# Mutations in a minibinder for bacterial L-rhamnose mutarotase

Target, L-rhamnose mutarotase: METIALRMNLHPGQAAEYKRRHDEIWPELAYVLKQAGVSDYSIFLDEETHHLFAVLKRSENHGMDDIPENEVVRRWWDFMADIMETNADNSPVEIPLTKVFHLP

Starting binder: NNNRPNPADEELDAEIIAEMKEHALQLSDAALEMHAGTARDYLPEFRRKAAKGDDKQAMMMVRFLEAMLEFLEPLIAERKRAKQ

This is the structural model for those sequences.
Amino acid sequence: METIALRMNLHPGQAAEYKRRHDEIWPELAYVLKQAGVSDYSIFLDEETHHLFAVLKRSENHGMDDIPENEVVRRWWDFMADIMETNADNSPVEIPLTKVFHLP
Amino acid sequence: NNNRPNPADEELDAEIIAEMKEHALQLSDAALEMHAGTARDYLPEFRRKAAKGDDKQAMMMVRFLEAMLEFLEPLIAERKRAKQ
Repeated sequence: METIALRMNLHPGQAAEYKRRHDEIWPELAYVLKQAGVSDYSIFLDEETHHLFAVLKRSENHGMDDIPENEVVRRWWDFMADIMETNADNSPVEIPLTKVFHLP
Repeated sequence: NNNRPNPADEELDAEIIAEMKEHALQLSDAALEMHAGTARDYLPEFRRKAAKGDDKQAMMMVRFLEAMLEFLEPLIAERKRAKQ
């Protein structure tokens, strides 16, 4: 298991809508993530900057590199694209973060 | 070799499916209807991929989607009756 973090960018004014959509996360999307070895997936919002910070655990044999090819994931990206910054294919713009400390 | 789920993979997959059913119980009526519809829309493509016989992920997605529909359809029907 390893912990990773990344930053995404929410459009201003969309905090409540972002939370609402994730409170009702598609069961099939959650299945895809868990089946890929993802756990303890939390997303934090800095309301001043509109930065989203995702922190998650993934197994050593995780399948996260294959997630972008899954049709469920692609439809989730299309669904979310109106409220956050995305690449041309509607994937979220993601900035990997450097882990600088861990206390077990 | 690794194209078929083994018993340990099936046990873990069953646990994940059970978790997703519990999550679905917390969804609004509108969200349940949307997800049942979405599952019906996904199945033809995943079934085609699974039928080729070399796509473990497609086979697992078919298993998941079928299990969820079997669970969701009675739940949706019950909630519709409760609104009457």

The target site is mostly helical. One stretch, Asp23 to Gln35, presents the rings of Trp26, Pro27 and Tyr31 among charged side chains, and another contributes Glu71, Val72 and Arg75. The 84-residue binder meets them with three helices and a loop.

Nothing here rests on measurement: every structure and outcome is predicted. Each mutant is built from, and compared with, the best design so far, called the current lead. Residues below belong to the binder unless marked as the target's.

## p.Ser28Thr and p.Phe64Ser

Q: Loop residue Ser28 hydrogen-bonds to target Glu24, and Phe64 in helix 3 rests against target Pro27, Glu28 and Tyr31. Do p.Ser28Thr and p.Phe64Ser cost us any predicted binding?

A: Yes, a great deal, and the starting binder remains the lead. No reliable bound arrangement emerges. Serine probably cannot cover the surface that the phenyl ring did, although the loop mutation may contribute.

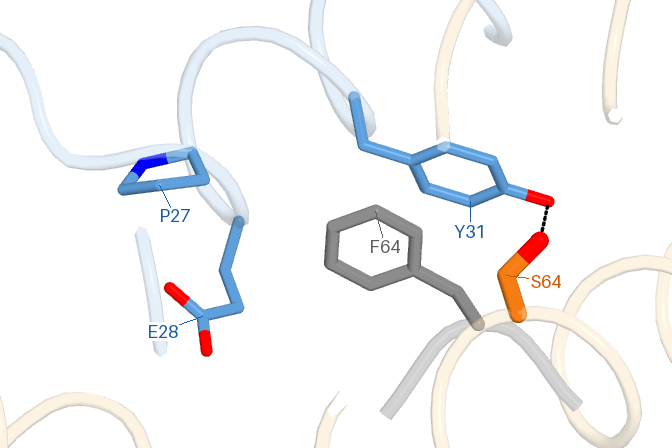
Close-up of p.Phe64Ser, with the old side chain gray, the new one orange, and target Pro27, Glu28 and Tyr31 blue. In every panel, a dashed line is a polar contact in that particular model; some don't hold up in repeat predictions, and the text doesn't count them.

## p.Ala31Lys, p.Met61Glu and p.Leu65Ile

Q: Ala31 in helix 2 grazes target Glu24. In helix 3, Met61 contacts target Tyr31 and Val32, and Leu65 brushes target Glu28. Is a mutant with p.Ala31Lys, p.Met61Glu and p.Leu65Ile predicted to bind less well than the current lead?

A: Yes, far less well, so it is dropped. The binder cannot be placed with confidence. Burying glutamate's charge where methionine met nonpolar groups is a plausible cause, but it is not tested alone.

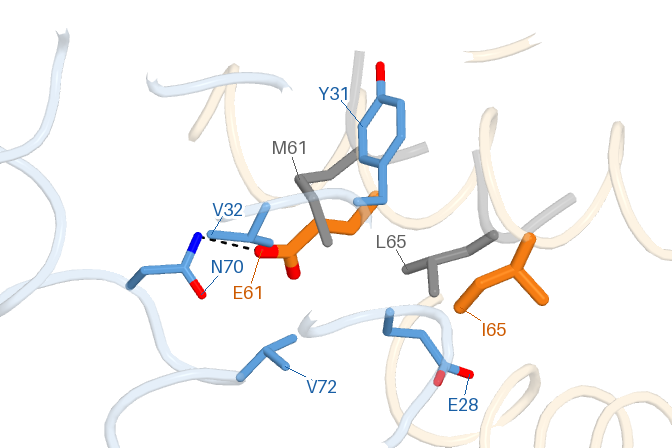
Mutations p.Met61Glu and p.Leu65Ile, with target Glu28, Tyr31 and Val32.

## p.Ala31Ser, p.Asp41Ser and p.Phe64Val

Q: In helix 2, Ala31 and Asp41 lightly touch target Glu24 and Arg75 respectively, while Phe64 covers target Pro27, Glu28 and Tyr31. If the binder carried p.Ala31Ser, p.Asp41Ser and p.Phe64Val, would its modelled binding get stronger?

A: No, it would weaken, and the lead stands. The bound position is again uncertain. Valine is nonpolar but short, suggesting that position 64 needs reach too, though the serines may share the blame.

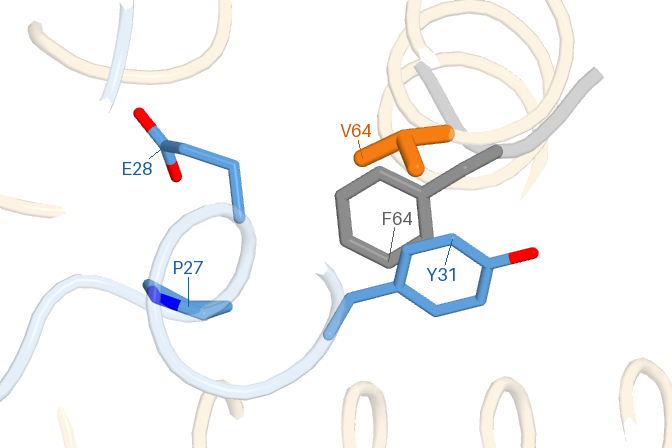
Mutation p.Phe64Val, with target Pro27, Glu28 and Tyr31.

## p.Thr38Asn and p.Glu45Ile

Q: In helix 2, Thr38 skims target Glu28 and Arg75, and Glu45 has no lasting contact. Could you check whether p.Thr38Asn with p.Glu45Ile gives the target a stronger predicted partner?

A: Yes, a far stronger one, which becomes the lead. Asn38 grazes target Trp26 and Glu28, and Ile45 grazes target Glu71 and Arg75. Leu12 and Asp13 gain contacts with target Gln35, His23 shifts its hydrogen bond from the backbone of target Ile25 to that of target Asp23, and Met20 loses some packing. These changes hardly explain so large a gain, though removing a negative charge near target Glu71 may relieve repulsion.

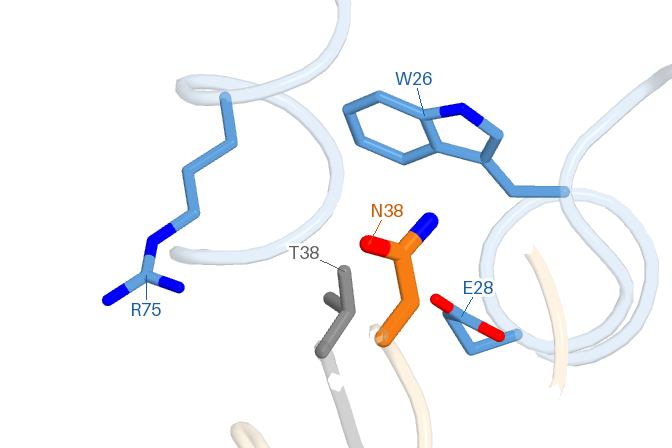
Mutation p.Thr38Asn, with target Trp26, Glu28 and Arg75.

## p.Met34Phe and p.Ile76Lys

Q: Met34 in helix 2 just reaches target Glu24, and Ile76 in helix 3 makes no consistent target contact. Do p.Met34Phe and p.Ile76Lys cost anything in computed binding?

A: Yes, much is lost, and neither is kept. Phe34 meets target Trp26, but His23 loses its hydrogen bond, and Leu12 and Ala31 lose packing. The rigid ring may displace the binder, or lysine may unsettle its helical bundle.

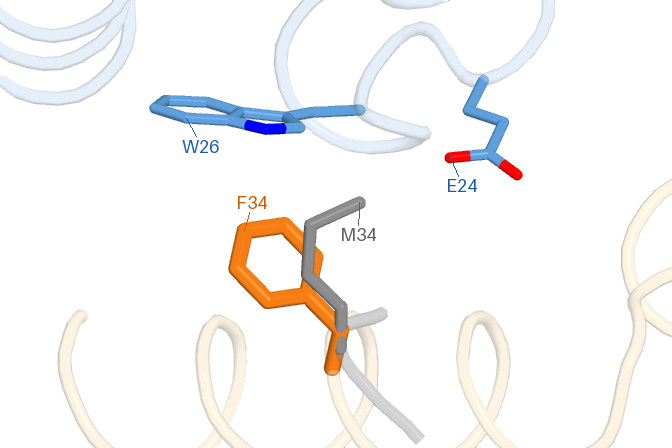
Mutation p.Met34Phe, with target Glu24 and Trp26.

## p.Asp13Ile, p.Asn38Tyr and p.Lys49Asn

Q: Asp13 in helix 1 hydrogen-bonds to target Tyr31 and Gln35. In helix 2, Asn38 brushes target Trp26 and Glu28, and Lys49 forms a salt bridge with target Glu71. Is a mutant with p.Asp13Ile, p.Asn38Tyr and p.Lys49Asn expected to bind less well?

A: Yes, far less well, so the lead is unchanged. With no dependable model of the complex, the cause is unclear. Crowding by tyrosine and loss of the salt bridge are both candidates.

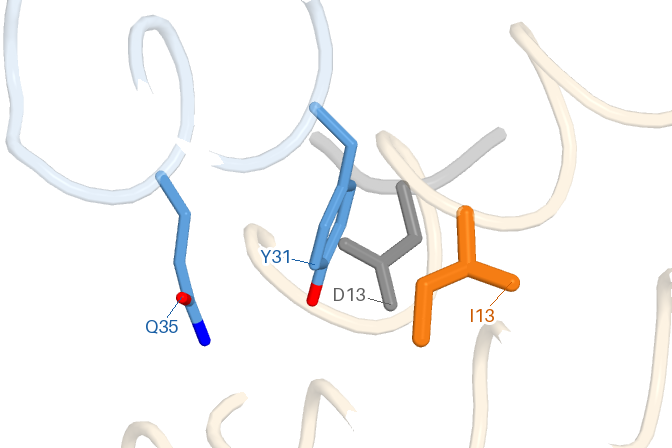
Mutation p.Asp13Ile, with target Tyr31 and Gln35.

## p.Ile16Thr, p.Leu27Asn and p.Tyr42Leu

Q: Ile16 in helix 1 contacts target Tyr31, Lys34 and Gln35, loop residue Leu27 grazes target Asp23, and Tyr42 in helix 2 lies against target Glu28, Val72 and Arg75. With p.Ile16Thr, p.Leu27Asn and p.Tyr42Leu, would predicted binding get stronger?

A: Yes, and all three carry forward. Thr16 retains target Tyr31, and Leu42 keeps tyrosine's partners with less bulk. Asn27 settles against target Glu24, to which Ser28 now hydrogen-bonds, while Met34 reaches target Trp26. A better-seated loop may help, but no mutation can be singled out.

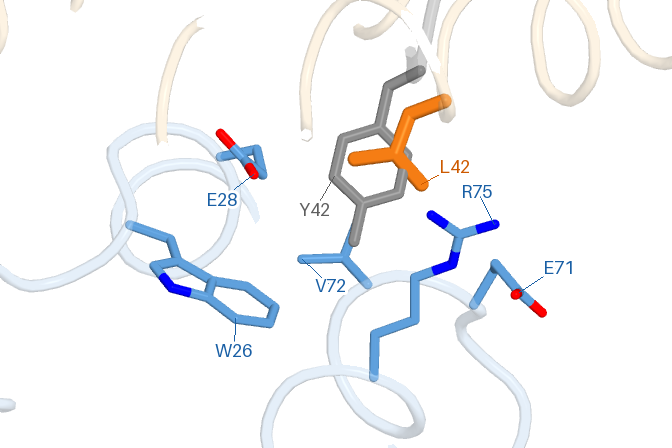
Mutation p.Tyr42Leu, with target Glu28, Val72 and Arg75.

## p.His23Tyr and p.Asn27Asp

Q: His23 in helix 1 hydrogen-bonds to the backbone of target Asp23, and Asn27 contacts target Glu24. Do p.His23Tyr and p.Asn27Asp give the target a stronger predicted partner than the current lead?

A: No, a weaker one, which is set aside. Neither new residue holds a contact, and the Ser28 backbone and Asp13 each lose a hydrogen bond. Aspartate is probably repelled by this acidic patch, and tyrosine may not match histidine's bonding geometry.

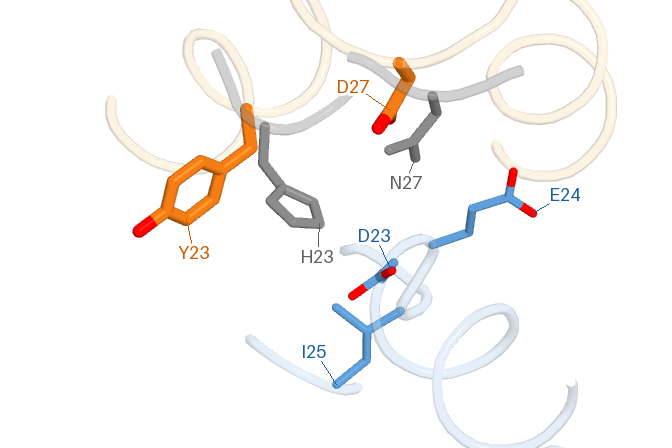
Mutations p.Asn27Asp and p.His23Tyr, with target Asp23, Glu24 and Ile25.

## p.Asn27Ala

Q: Asn27 rests its neutral amide side chain near target Glu24. Does trimming it with p.Asn27Ala cost us any modelled binding?

A: Yes, binding is lost in the model, so Asn27 stays. Alanine makes no lasting contact, Ser28 loses its hydrogen bonds to target Glu24, and Met34 leaves target Phe79. This lone mutation suggests that asparagine both supplies a contact and helps position the loop.

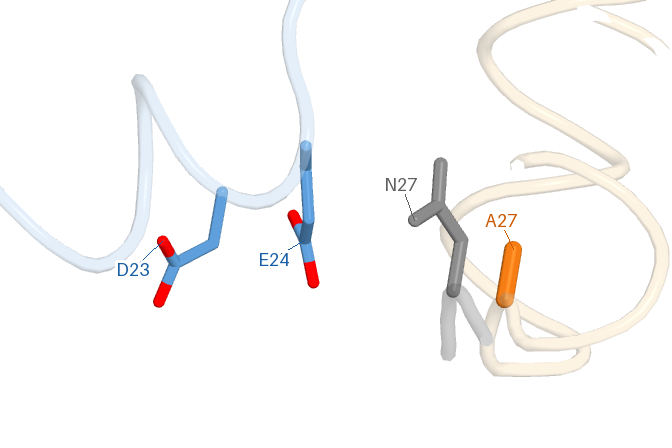
Mutation p.Asn27Ala, with target Asp23 and Glu24.

## p.Thr16Val

Q: Thr16 in helix 1 sits against target Tyr31. Is the p.Thr16Val mutant predicted to bind less well than the current lead?

A: No, about as well, and the lead keeps Thr16. Valine touches target Tyr31 and Lys34. The two side chains have nearly the same shape, so the hydroxyl group seems to matter little.

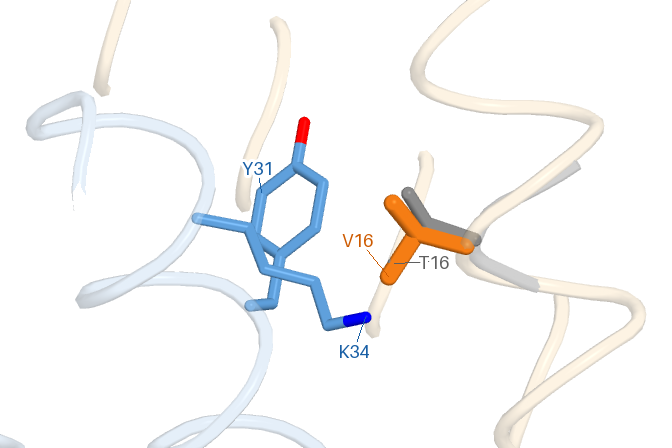
Mutation p.Thr16Val, with target Tyr31 and Lys34.

## p.Phe64Met and p.Leu65Arg

Q: Phe64 spans target Pro27, Glu28 and Tyr31, while Leu65 skims target Glu28. If the binder carried p.Phe64Met and p.Leu65Arg, would computed binding get stronger?

A: No, it would weaken sharply, and both are discarded. Met64 keeps target Glu28 and Tyr31 but misses target Pro27, and Arg65 meets target Glu28 without a salt bridge. Leu42 loses target Glu28 and Val72. Flexible methionine may replace a flat ring poorly, or arginine may push helix 2 aside.

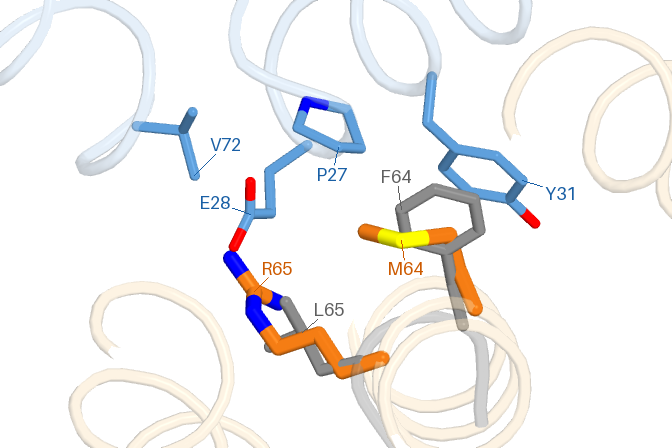
Mutations p.Phe64Met and p.Leu65Arg, with target Pro27, Glu28, Tyr31 and Val72.

## p.Asp13Leu

Q: Asp13 lies against target Tyr31 and hydrogen-bonds to it and to target Gln35. Could you check whether p.Asp13Leu makes a stronger predicted partner?

A: Yes, it does, and this mutant takes the lead. Leu13 gives up the hydrogen bonds but stays on target Tyr31, where Leu12 and Met60 join it. Nonpolar cover apparently suits this ring better than a charge that must shed water. The earlier loss with isoleucine here may therefore reflect its companion mutations or its different branching.

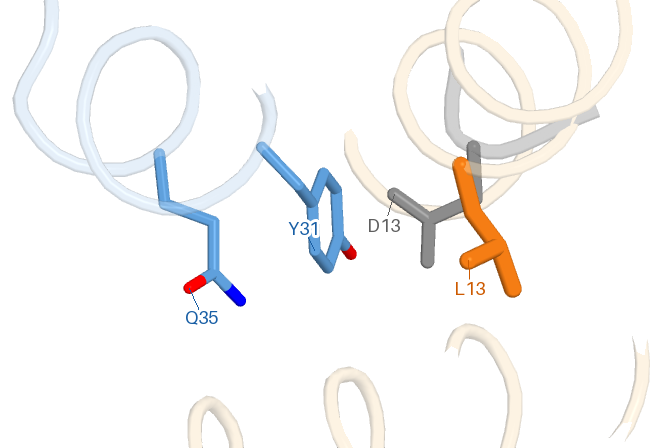
Mutation p.Asp13Leu, with target Tyr31 and Gln35.

## p.Leu42Asn and p.Phe64Leu

Q: Leu42 contacts target Glu28, Val72 and Arg75, and Phe64 covers target Pro27, Glu28 and Tyr31. Do p.Leu42Asn and p.Phe64Leu cost any predicted binding?

A: Yes, they do, and the lead holds. Asn42 hydrogen-bonds to target Glu28 and Arg75 but leaves target Val72, while Leu64 misses target Pro27. Helix 1 also loses contacts. The new polar bonds probably fail to repay the lost nonpolar packing.

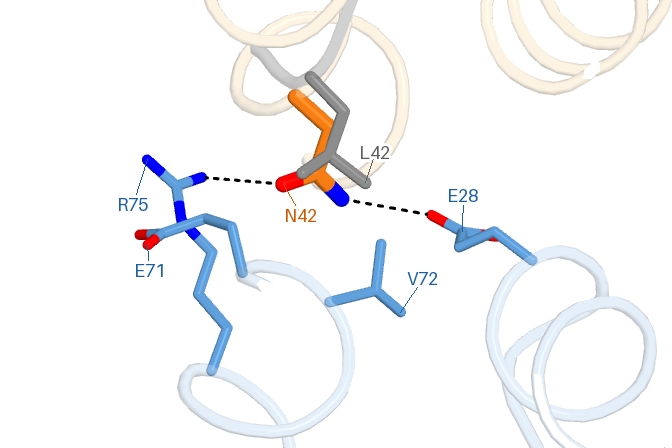
Mutation p.Leu42Asn, with target Glu28, Glu71, Val72 and Arg75.

## p.Leu12Glu and p.Gln57Leu

Q: Leu12 in helix 1 touches target Tyr31 and Lys34. Gln57 in helix 3 contacts target Gln35 and hydrogen-bonds to it through its own backbone. Is a mutant with p.Leu12Glu and p.Gln57Leu expected to bind less well?

A: No, roughly as well, though it is not adopted. Glu12 keeps only target Lys34, whose opposite charge may compensate. Leu57 preserves both interactions, as befits a hydrogen bond that needs no particular side chain.

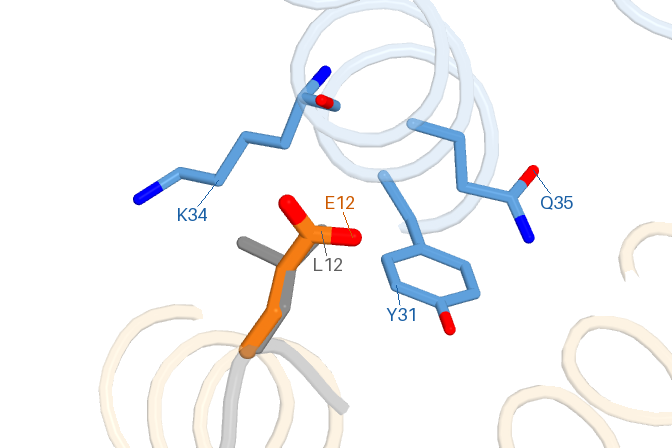
Mutation p.Leu12Glu, with target Tyr31, Lys34 and Gln35.

## p.Leu12Lys, p.Met60Val and p.Met68Leu

Q: Leu12 meets target Tyr31 and Lys34. In helix 3, Met60 rests on target Tyr31 and Met68 on target Pro27. With p.Leu12Lys, p.Met60Val and p.Met68Leu, would modelled binding get stronger?

A: No, it would weaken, so none is kept. Lys12 has no stable contact and Val60 scarcely reaches target Tyr31, although Leu68 contacts target Pro27 and Glu28. Thinner cover over the tyrosine, or repulsion from target Lys34, could explain the loss.

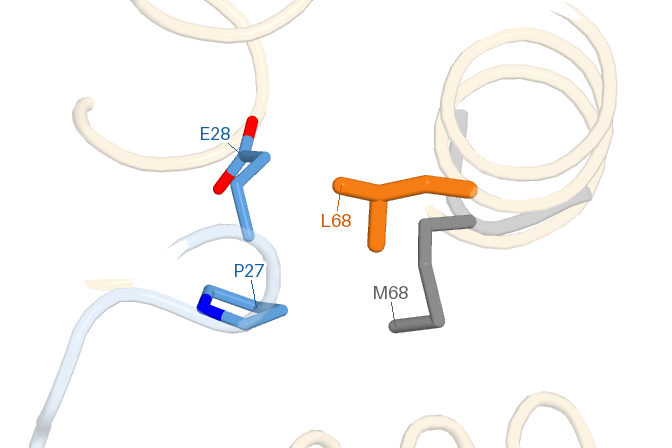
Mutation p.Met68Leu, with target Pro27 and Glu28.

## p.Ser28Tyr

Q: Ser28 hydrogen-bonds to target Glu24 through both backbone and side chain. Does p.Ser28Tyr give the target a stronger predicted partner?

A: No, an approximately equivalent one, and Ser28 remains. Tyr28 only brushes target Glu24, while Asn27 gains a hydrogen bond to the backbone of target Asp23. That bond may offset the ones lost.

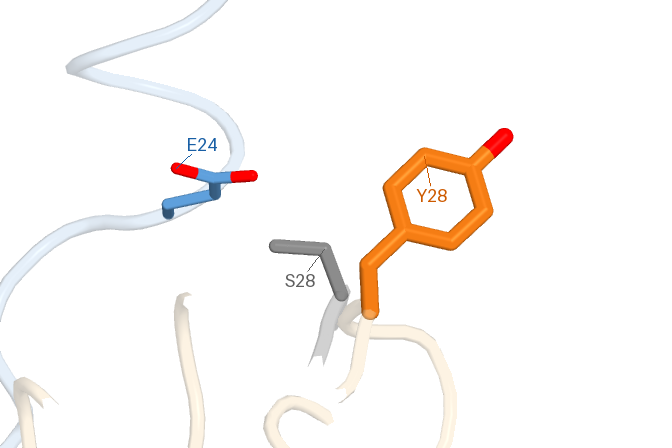
Mutation p.Ser28Tyr, with target Glu24.

## What this target wants from a binder

The best design overall carries p.Asp13Leu, p.Ile16Thr, p.Leu27Asn, p.Thr38Asn, p.Tyr42Leu and p.Glu45Ile. It has a confidently modelled interface and is predicted to bind far better than the start.

Final binder: NNNRPNPADEELLAETIAEMKEHALQNSDAALEMHAGNARDLLPIFRRKAAKGDDKQAMMMVRFLEAMLEFLEPLIAERKRAKQ

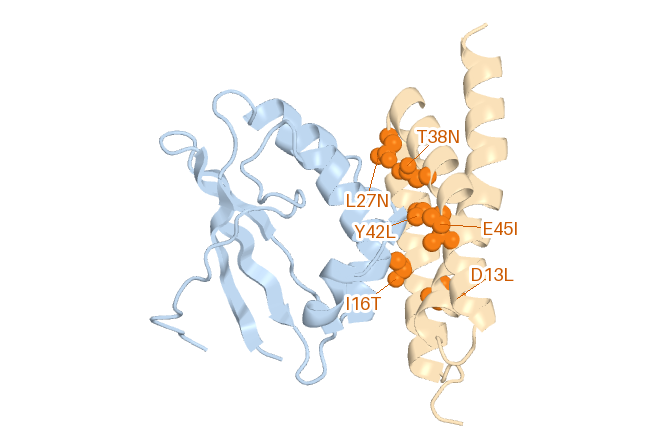
The whole final complex, with the target pale blue, the binder pale orange, and side chains that differ from the start as orange spheres.

The predictions favor nonpolar cover over target Pro27 and Tyr31, supplied by Leu13, Met20, Met60, Met61, Phe64 and Met68. Every mutant lacking Phe64 fares worse, though each has other mutations too. Along helix 2, they favor Met34 and Asn38 beside target Trp26, Leu42 against target Val72, and nonpolar Ile45 by target Glu71. At acidic target Asp23 and Glu24, they favor polar His23 and Asn27.

There is some freedom elsewhere: position 16 accepts threonine or valine, position 28 accepts serine or tyrosine, and Glu12 with Leu57 is tolerated. The predictions argue against alanine at 27 and, on the less certain evidence of combined mutations, against replacing the ring at 64, adding rings at 34 or 38, or placing negative charge at 27 or 61 or positive charge at 12 or 65.